Reshaping a minibinder against an Xcc1710-like domain-containing protein

The target was an Xcc1710-like domain-containing protein, or possibly one domain of it: MPLNQEHPDYTYALRAADGRHAKVNEQILQQSFILMPDELVEHWPVPSLGQLQPAHMDAVLALNPAVILLGTGERQQFPSTDVLAACLTRGIGLEAMTNAAAARTYNVLASEGRRVALAMIVGG

The starting design was a helical minibinder of 66 residues: GLEKLIENFDEEKILEFVRKRAKSPRSAVDLSQKISIYWYKKNGKFNEEQLELYKKVREVFEEIFQ

Backbone model:
């Protein structure tokens, strides 16, 4: 029986994303989520950027990422200073961008072996 | 280098530096993180002035990679 010699660098690829939907591999997500190359957290209780509080970043930081991407929907929007500081106190920068840009950036970083966490706001 | 520009809060030169060095989504993320992390380590806070610089840096990346 041949052994599988292929070891993909990461499990989850973003195939598409906009403000209402994201396609992770073959799965359609219509609610905000957190994605690591090897882990998908299908529900992140942040329906809109305006509801994002510093404490919501605890779930992302618990995944021990080296870099965090924040997908803010169809338009680039910016989190509060308190949200940014919640990540910076742990030595981690938070990179806010549109969901489409976040999807492309996530795939690049994941393919390069980075421990990237994508927190994507969907539906809001 | 970049750390000196950040220490002096020389916004114009910081933005010029990132325009020249951001050649890929990876390098853009690395540069943005360096600015935010270094400033935070140096000053122990992240205030509205740093948020405005953060936004301008993100705007440069949107111009380049959009």
């Amino acid at each position: 029986m041949p052994l599988n010699q292929e070891h993909p660098d990461y499990t989850y690829a973003l195939r598409a994303a906009d403000g209402r939907h994201a396609k992770v591999n073959e799965q359609i997500l219509q609610q905000s989520f957190i994605l690591m190359p090897d882990e998908l957290v299908e529900h992140w209780p942040v329906p809109s950027l305006g509801q994002l509080q510093p404490a919501h970043m605890d779930a992302v930081l618990a995944l021990n990422p080296a870099v965090i991407l924040l997908g803010t929907g169809e338009r680039q929007q910016f989190p509060s200073t308190d949200v940014l500081a919640a990540c910076l106190t742990r030595g981690i920068g938070l990179e806010a961008m549109t969901n489409a840009a976040a999807a492309r950036t996530y795939n690049v970083l994941a393919s390069e072996g980075r421990r990237v966490a994508l927190a994507m706001i969907v539906g809001g | 280098g970049l750390e000196k520009l950040i220490e002096n809060f020389d916004e114009e030169k910081i933005l010029e530096f990132v325009r020249k060095r951001a050649k890929s989504p990876r390098s853009a993320v690395d540069l943005s993180q360096k600015i935010s992390i270094y400033w935070y380590k140096k000053n122990g806070k992240f205030n509205e002035e740093q948020l405005e610089l953060y936004k301008k840096v993100r705007e440069v990346f949107e111009e380049i990679f959009q």

The site centred on the target's strand from L94 to M97, with its exposed backbone and acidic E95. To one side lay a largely hydrophobic patch around F78, L84 and L88; to the other, the helix from R104 to E112, followed by R114. The binder faced it with helices 3 and 4 and the loop between them. Every residue named here with a number up to 65 is the binder's, and the rest are the target's. All structures and binding effects described were computed, not measured.

Round 1 combined R21K, I35L and I37A. Only I37, in helix 3, had a steady partner, the target's G91. With these changes built in, the target was predicted to find the binder a far looser partner. A37 no longer reached G91, and the binder's F46 came off L84. Lost packing was a plausible cause, though the other changes could have disturbed the fold.

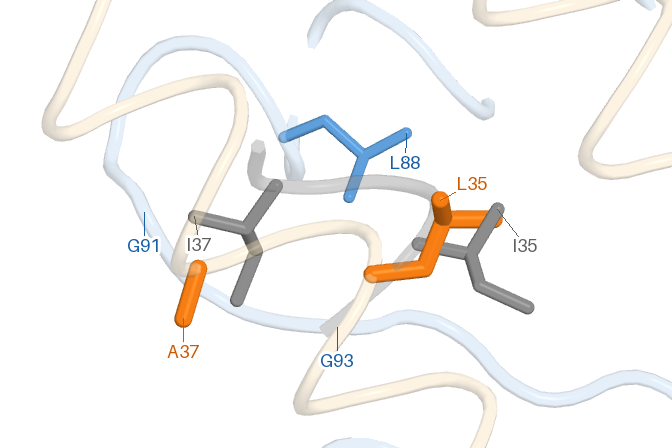
I37A and I35L near target L88, G91 and G93, with old side chains in gray, new ones in orange and target residues in blue. The close-ups each come from a single predicted structure, whose polar contacts are dashed; a bond that most other predictions lack is treated as absent in the text.

Round 2 paired Q33E with I37V in helix 3. Q33 had rested on V67 and G93 and hydrogen-bonded to the G93 backbone, while I37 lay against G91. Here the changes lowered predicted binding. E33 gave up V67 and that bond, making a backbone hydrogen bond with E95 instead, and V37 shifted to L88. A carboxylate so near E95 was probably unwelcome.

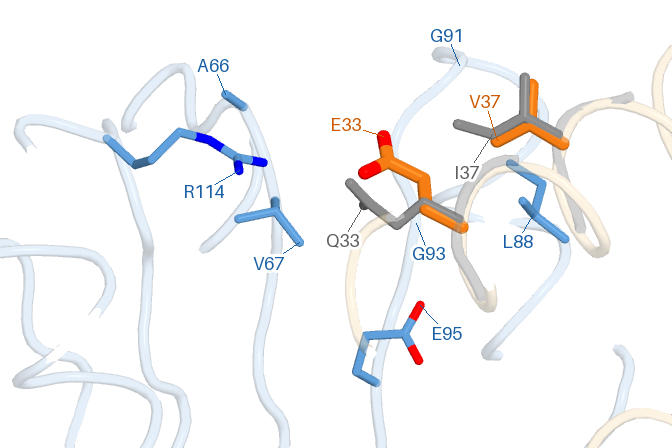
Q33E and I37V with target V67, L88, G91, G93 and E95.

Round 3 repeated Q33E, now with N47A, at a loop residue that had only grazed T81. Per the model, the pair probably impaired recognition of the target severely. A47 still grazed T81, while E33 kept V67, lost G93 and again made a backbone bond with E95. Charge repulsion remained the suspect, but the contacts did not explain the larger drop.

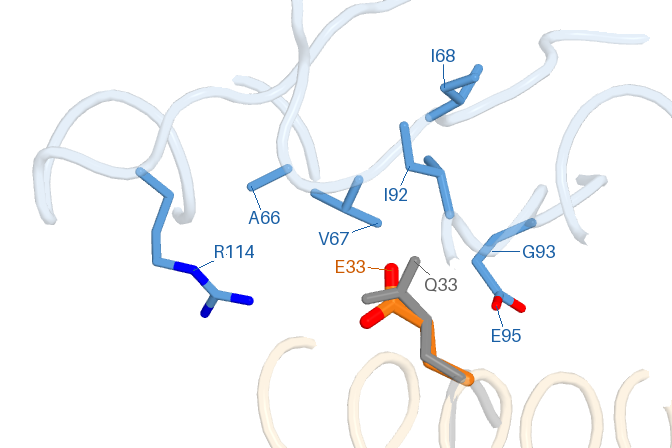
Q33E with target V67, G93 and E95.

Round 4 made F46R, L51V, K55Y and F65W. The loop's F46 had nestled among T81, L84 and L88; in helix 4, L51 met T81, K55 met F78 and F65 brushed R104. So modified, the binder's computed affinity fell sharply. V51 and Y55 kept their partners and W65 leaned on R104, but R46 held nothing steadily, and the binder's R58 lost its salt bridge to E95. Arginine likely suited the hydrophobic patch poorly.

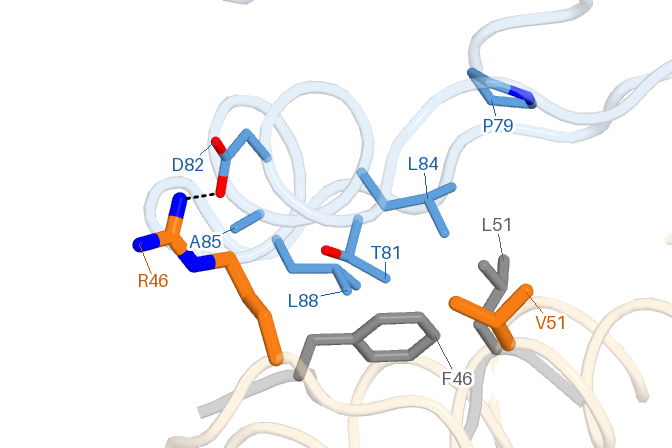
F46R and L51V with target T81, L84 and L88.

Round 5 brought L5I, I37R and Y54R. L5 had no steady target contact, I37 touched G91, and Y54 in helix 4 lay against F78 and L84 while bonding to the backbone of L94 and A96. For predicted binding, the set was strongly detrimental. R37 bonded to the G91 backbone. R54 kept the L94 bond and took over the E95 salt bridge from R58, but lost the ring's packing, which seemed a poor trade.

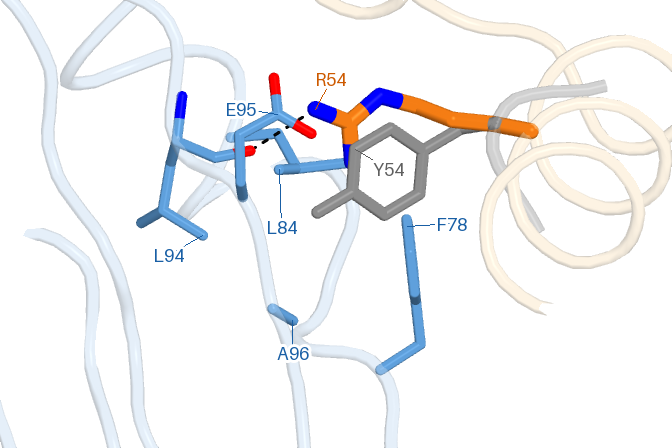
Y54R with target F78, L84, L94, E95 and A96.

Round 6 put S32D and Y40K into helix 3. S32 had hydrogen-bonded to E95, and Y40 had covered L88 and T89. The target was expected to hold this variant far more loosely. It could not be placed reliably, so its contacts were unknown. An acid facing E95 and a charge over L88 were both plausible liabilities.

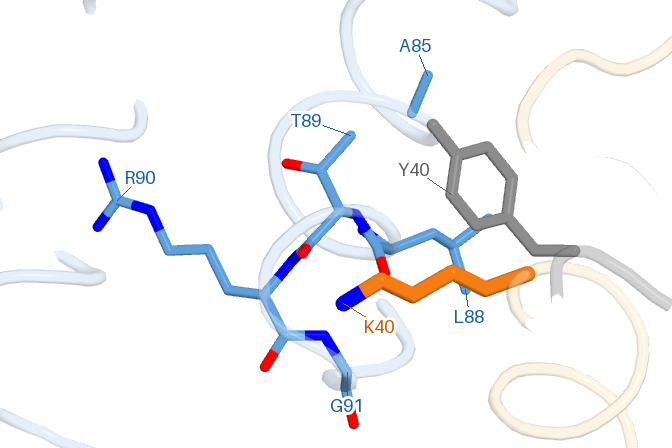
Y40K, with the variant laid onto the earlier design's pose, near target L88 and T89.

Round 7 tried F17Y and R26S. F17, in helix 2, had no steady partner. R26, early in helix 3, lay against L109, E112 and R114, forming a salt bridge with E112 but bringing its charge close to R114. Here the changes raised modelled binding, and the variant replaced the starting design as the running best. S26 hydrogen-bonded to both E112 and R114, while Y17 stayed off the target. Relief of repulsion was the likeliest reason, although serine was not tested alone.

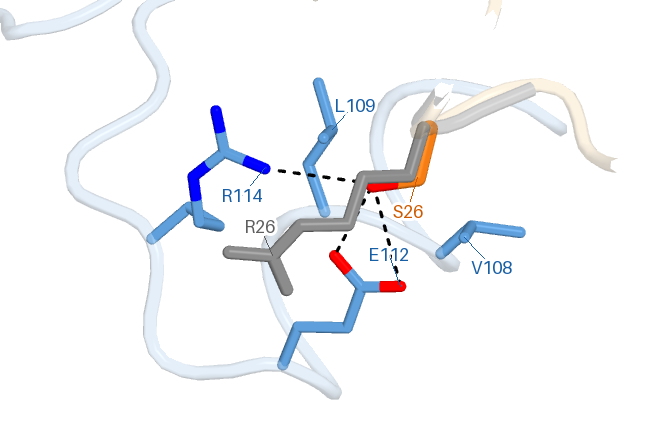
R26S with target L109, E112 and R114.

Round 8 introduced V29A and F46H. V29, in helix 3, had skimmed V67, L69, E95 and T105, and F46 sat on T81, L84 and L88. By the prediction, these changes probably impaired recognition. A29 only brushed E95, and H46 moved to A85. The more polar ring was apparently a poor substitute on the leucine patch.

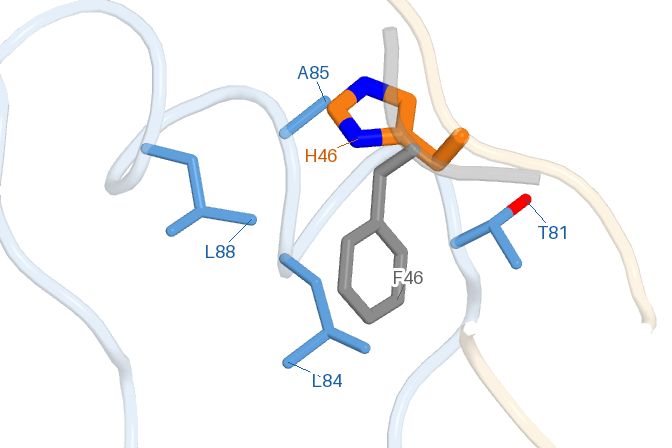
F46H with target T81, L84, A85 and L88.

Round 9 combined Y40L, Y54H and F65L. Y40 had covered L88 and T89, Y54 had engaged F78, L84 and the strand, and F65 had grazed R104. With the binder altered this way, its predicted affinity fell. L40 kept both partners, H54 retained F78 and the L94 backbone bond, and L65 made no steady contact. The binder's Q33 lost its hydrogen bonds to G93 and E95, suggesting that helix 3 had settled differently.

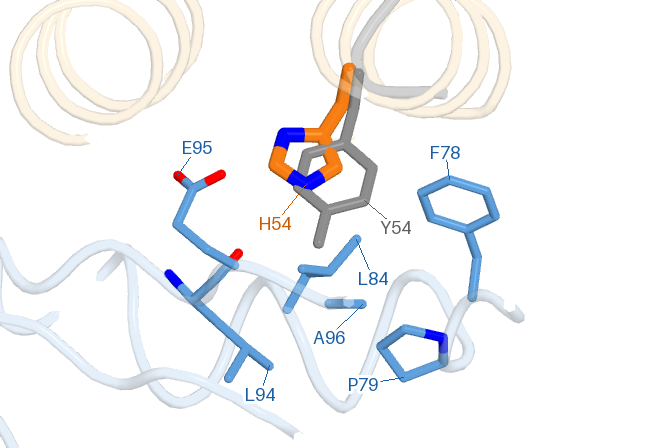
Y54H with target F78, L84, L94 and A96.

Round 10 repeated Y54H and F65L, this time with F9G and R58H. F9 was a loop residue off the interface, while R58 in helix 4 touched F78, paired with E95 and bonded to the A96 backbone. For computed binding the combination was beneficial, and all four changes entered the running best. H58 kept F78 and the A96 bond, fitted against E95, and hydrogen-bonded to Q76 and E95. H54 behaved as in round 9, and L65 brushed M97, A101 and T105. The compact histidine at 58 may have fitted the strand better, though F9G and keeping Y40 also distinguished this variant from round 9.

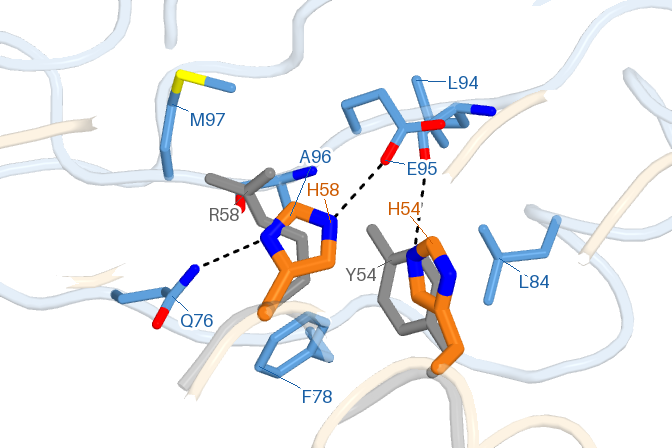
R58H and Y54H with target Q76, F78, L94, E95 and A96.

Round 11 made V29W, D30Y, H58I and I64A. V29 had lightly touched residues around V67 and L109, D30 had a salt bridge to R114, H58 held Q76, F78 and the strand, and I64 had no steady partner. The target was predicted to find this a much looser partner. No trustworthy placement emerged, so crowding by tryptophan and loss of the polar links at 30 and 58 were only guesses.

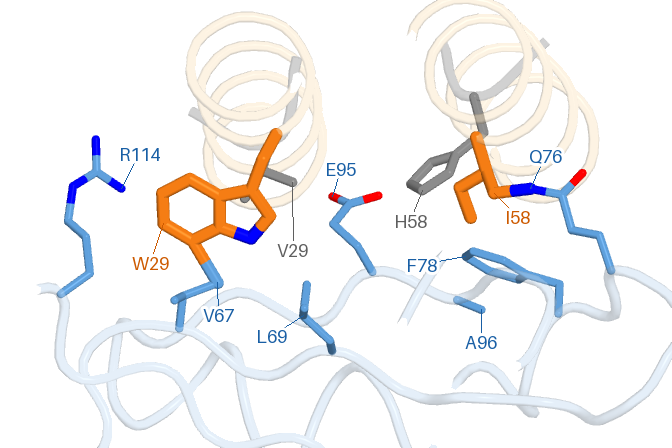
V29W and H58I with target V67, L69, F78 and E95.

Round 12 tried Q33M, F46R and L65F. Q33 had touched V67 and bonded to G93 and E95, F46 occupied the leucine patch, and L65 skimmed M97, A101 and T105. Here the changes greatly lowered predicted binding. M33 still met V67 and G93 but had only a backbone bond with E95, and neither R46 nor F65 held a steady contact. As in round 4, vacating the leucine patch probably contributed.

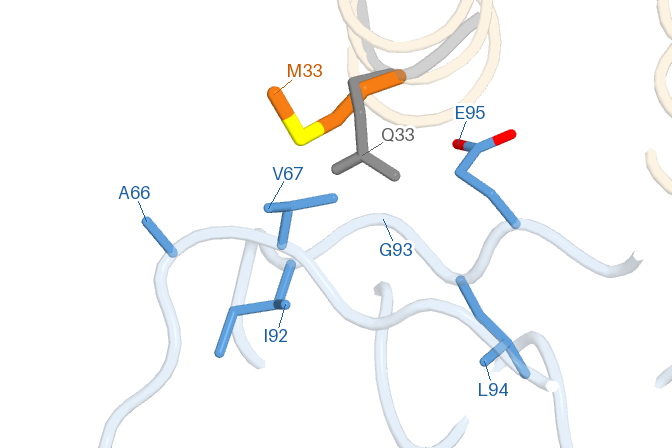
Q33M with target V67, G93 and E95.

Round 13 paired Y40L with E62D. Y40 lay over L88 and T89, and E62 in helix 4 had no steady partner at this stage. Per the model, the pair probably weakened recognition. L40 kept the same neighbours and D62 grazed Q76, but the binder's Q33 lost E95 and its H54 lost the L94 bond. The smaller residue at 40 may have changed how the helices sat.

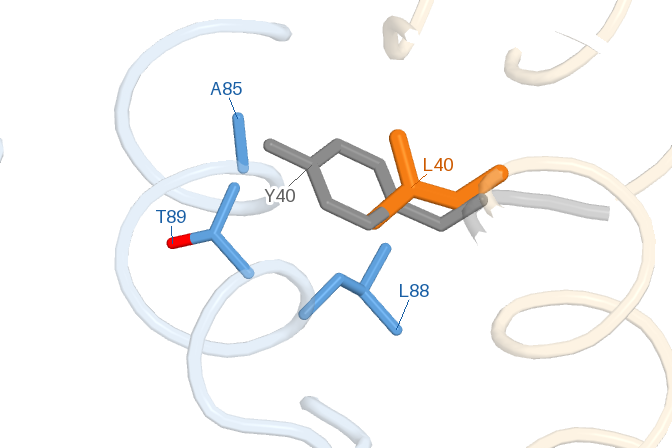
Y40L with target A85, L88 and T89.

Round 14 took Y40L with I37V, where the isoleucine had touched G91 and I92. Through these changes, the binder's expected affinity fell. V37 kept only G91, L40 stayed on L88 and T89, and the same bonds to E95 and L94 disappeared. Y40L was never isolated, but its recurring pattern suggested that tyrosine's bulk helped position the interface.

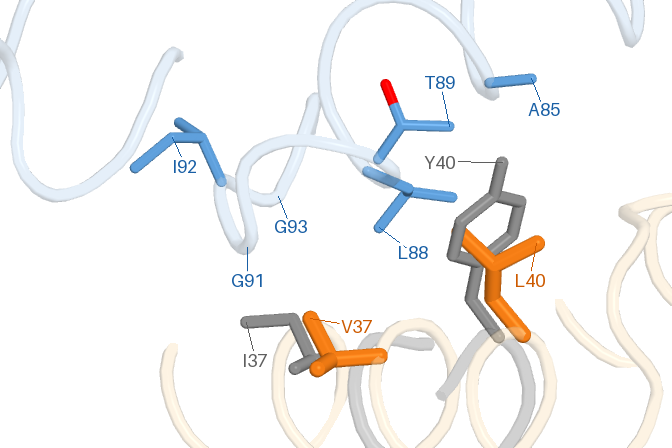
Y40L and I37V with target L88, T89, G91 and I92.

Round 15 introduced L15V, P25I and W39L. Only P25, near the start of helix 3, had reached the target, brushing T105 and V108. For predicted binding the set was beneficial, and this variant became the running best. I25 settled against R104, T105 and V108, while V15 and L39 stayed off the target. The binder's V29, F61 and E62 also gained contact with L109, M97 and Q76, respectively. Better coverage of the target helix was the likely source, though indirect help from the other changes was possible.

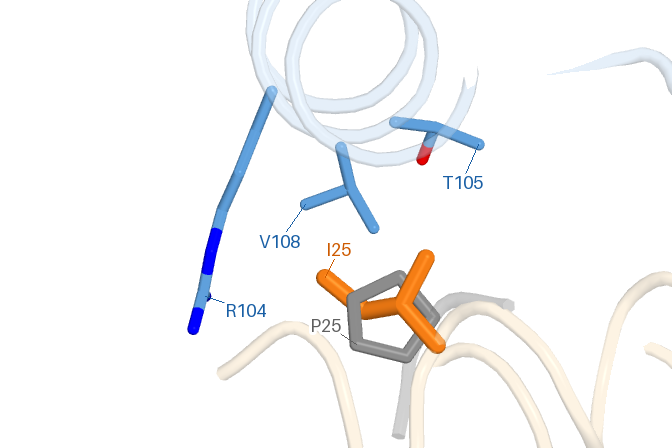
P25I with target R104, T105 and V108.

Round 16 made K4D, off the interface in helix 1, and Q33R, at the glutamine that engaged V67, G93 and E95. The target was predicted to find this an essentially unchanged partner, and the running best stayed as it was. R33 kept V67 and bonded to the A66 backbone, though its charge lay near R114. New contacts elsewhere, including the binder's S36 with L88 and L51 with F78, may have offset the lost bonds.

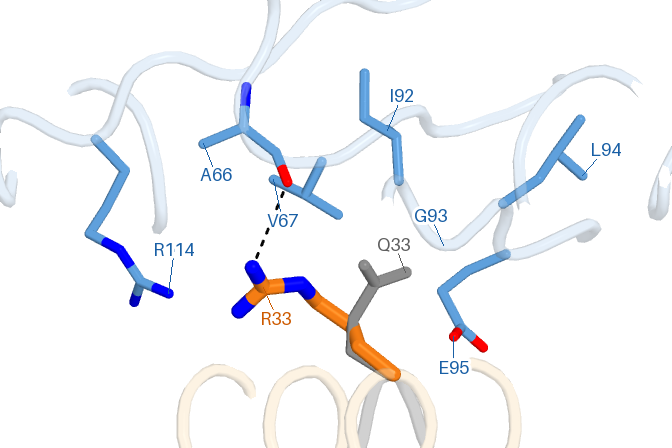
Q33R with target A66, V67, E95 and R114.

Round 17 combined Q33Y, F46I, L51S and H54A. Q33 had those same partners, F46 sat on L84 and L88, L51 met T81, and H54 held F78 and the L94 backbone. Here the changes lowered computed binding steeply. Y33 moved toward G91 and I92 and lost E95, S51 made only glancing contacts, and A54 kept F78 without the backbone bond. Since I46 still covered the leucine patch, the other changes seemed likelier causes.

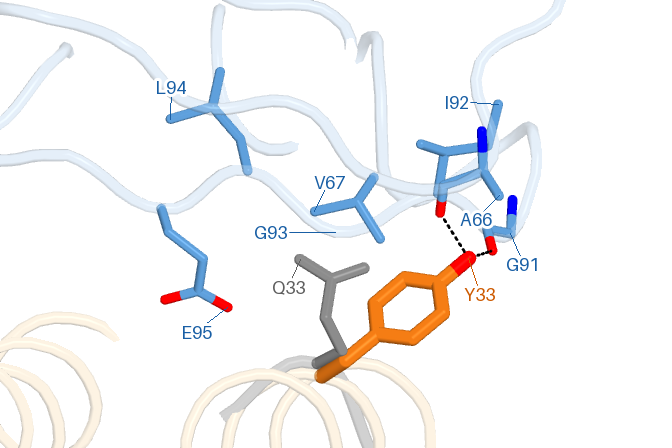
Q33Y with target G91, I92, G93 and E95.

Round 18 paired S26N with H54V. S26 had hydrogen-bonded to E112, and H54 had engaged F78 and the L94 backbone. According to the model, the pair probably impaired recognition. N26 bonded to both E112 and R114, whereas V54 scarcely reached F78 and could not bond to the strand, making position 54 the more likely culprit.

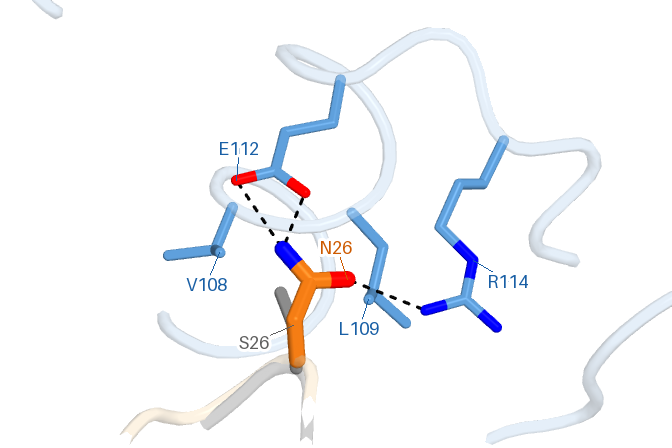
S26N with target L109, E112 and R114.

The best design overall came from round 15 and was predicted to bind far better than the start, with a confidently modelled interface. It carried F9G, L15V, F17Y, P25I, R26S, W39L, Y54H, R58H and F65L: GLEKLIENGDEEKIVEYVRKRAKSISSAVDLSQKISIYLYKKNGKFNEEQLELHKKVHEVFEEILQ

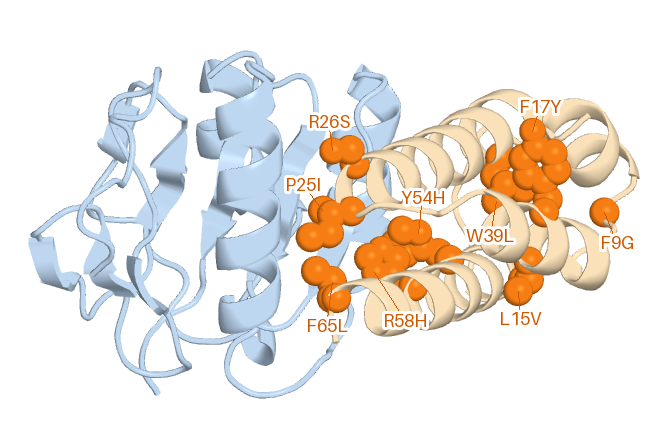
The whole final complex, with the target in pale blue, the binder in pale orange and side chains that differ from the start as orange spheres.

Because changes always came in groups, the preferences at single positions remained inferences. Along the target's central strand, the predictions favored hydrogen-bonding side chains: S32 and Q33 toward E95, histidine or tyrosine at 54 to meet both F78 and the L94 backbone, and histidine at 58 for E95 and A96. Arginine appeared tolerable at 33. On the flanks they favored hydrophobic bulk, with I37 on G91 and I92, Y40 and F46 around L88, and I25 against the helix at T105 and V108. Near E112 and R114, they favored a small, neutral polar residue at 26, with D30 retained for its salt bridge. They disfavored designs with acids at 32 or 33, charged or polar residues at 46, smaller side chains at 37 or 40, or no hydrogen-bonding ring at 54.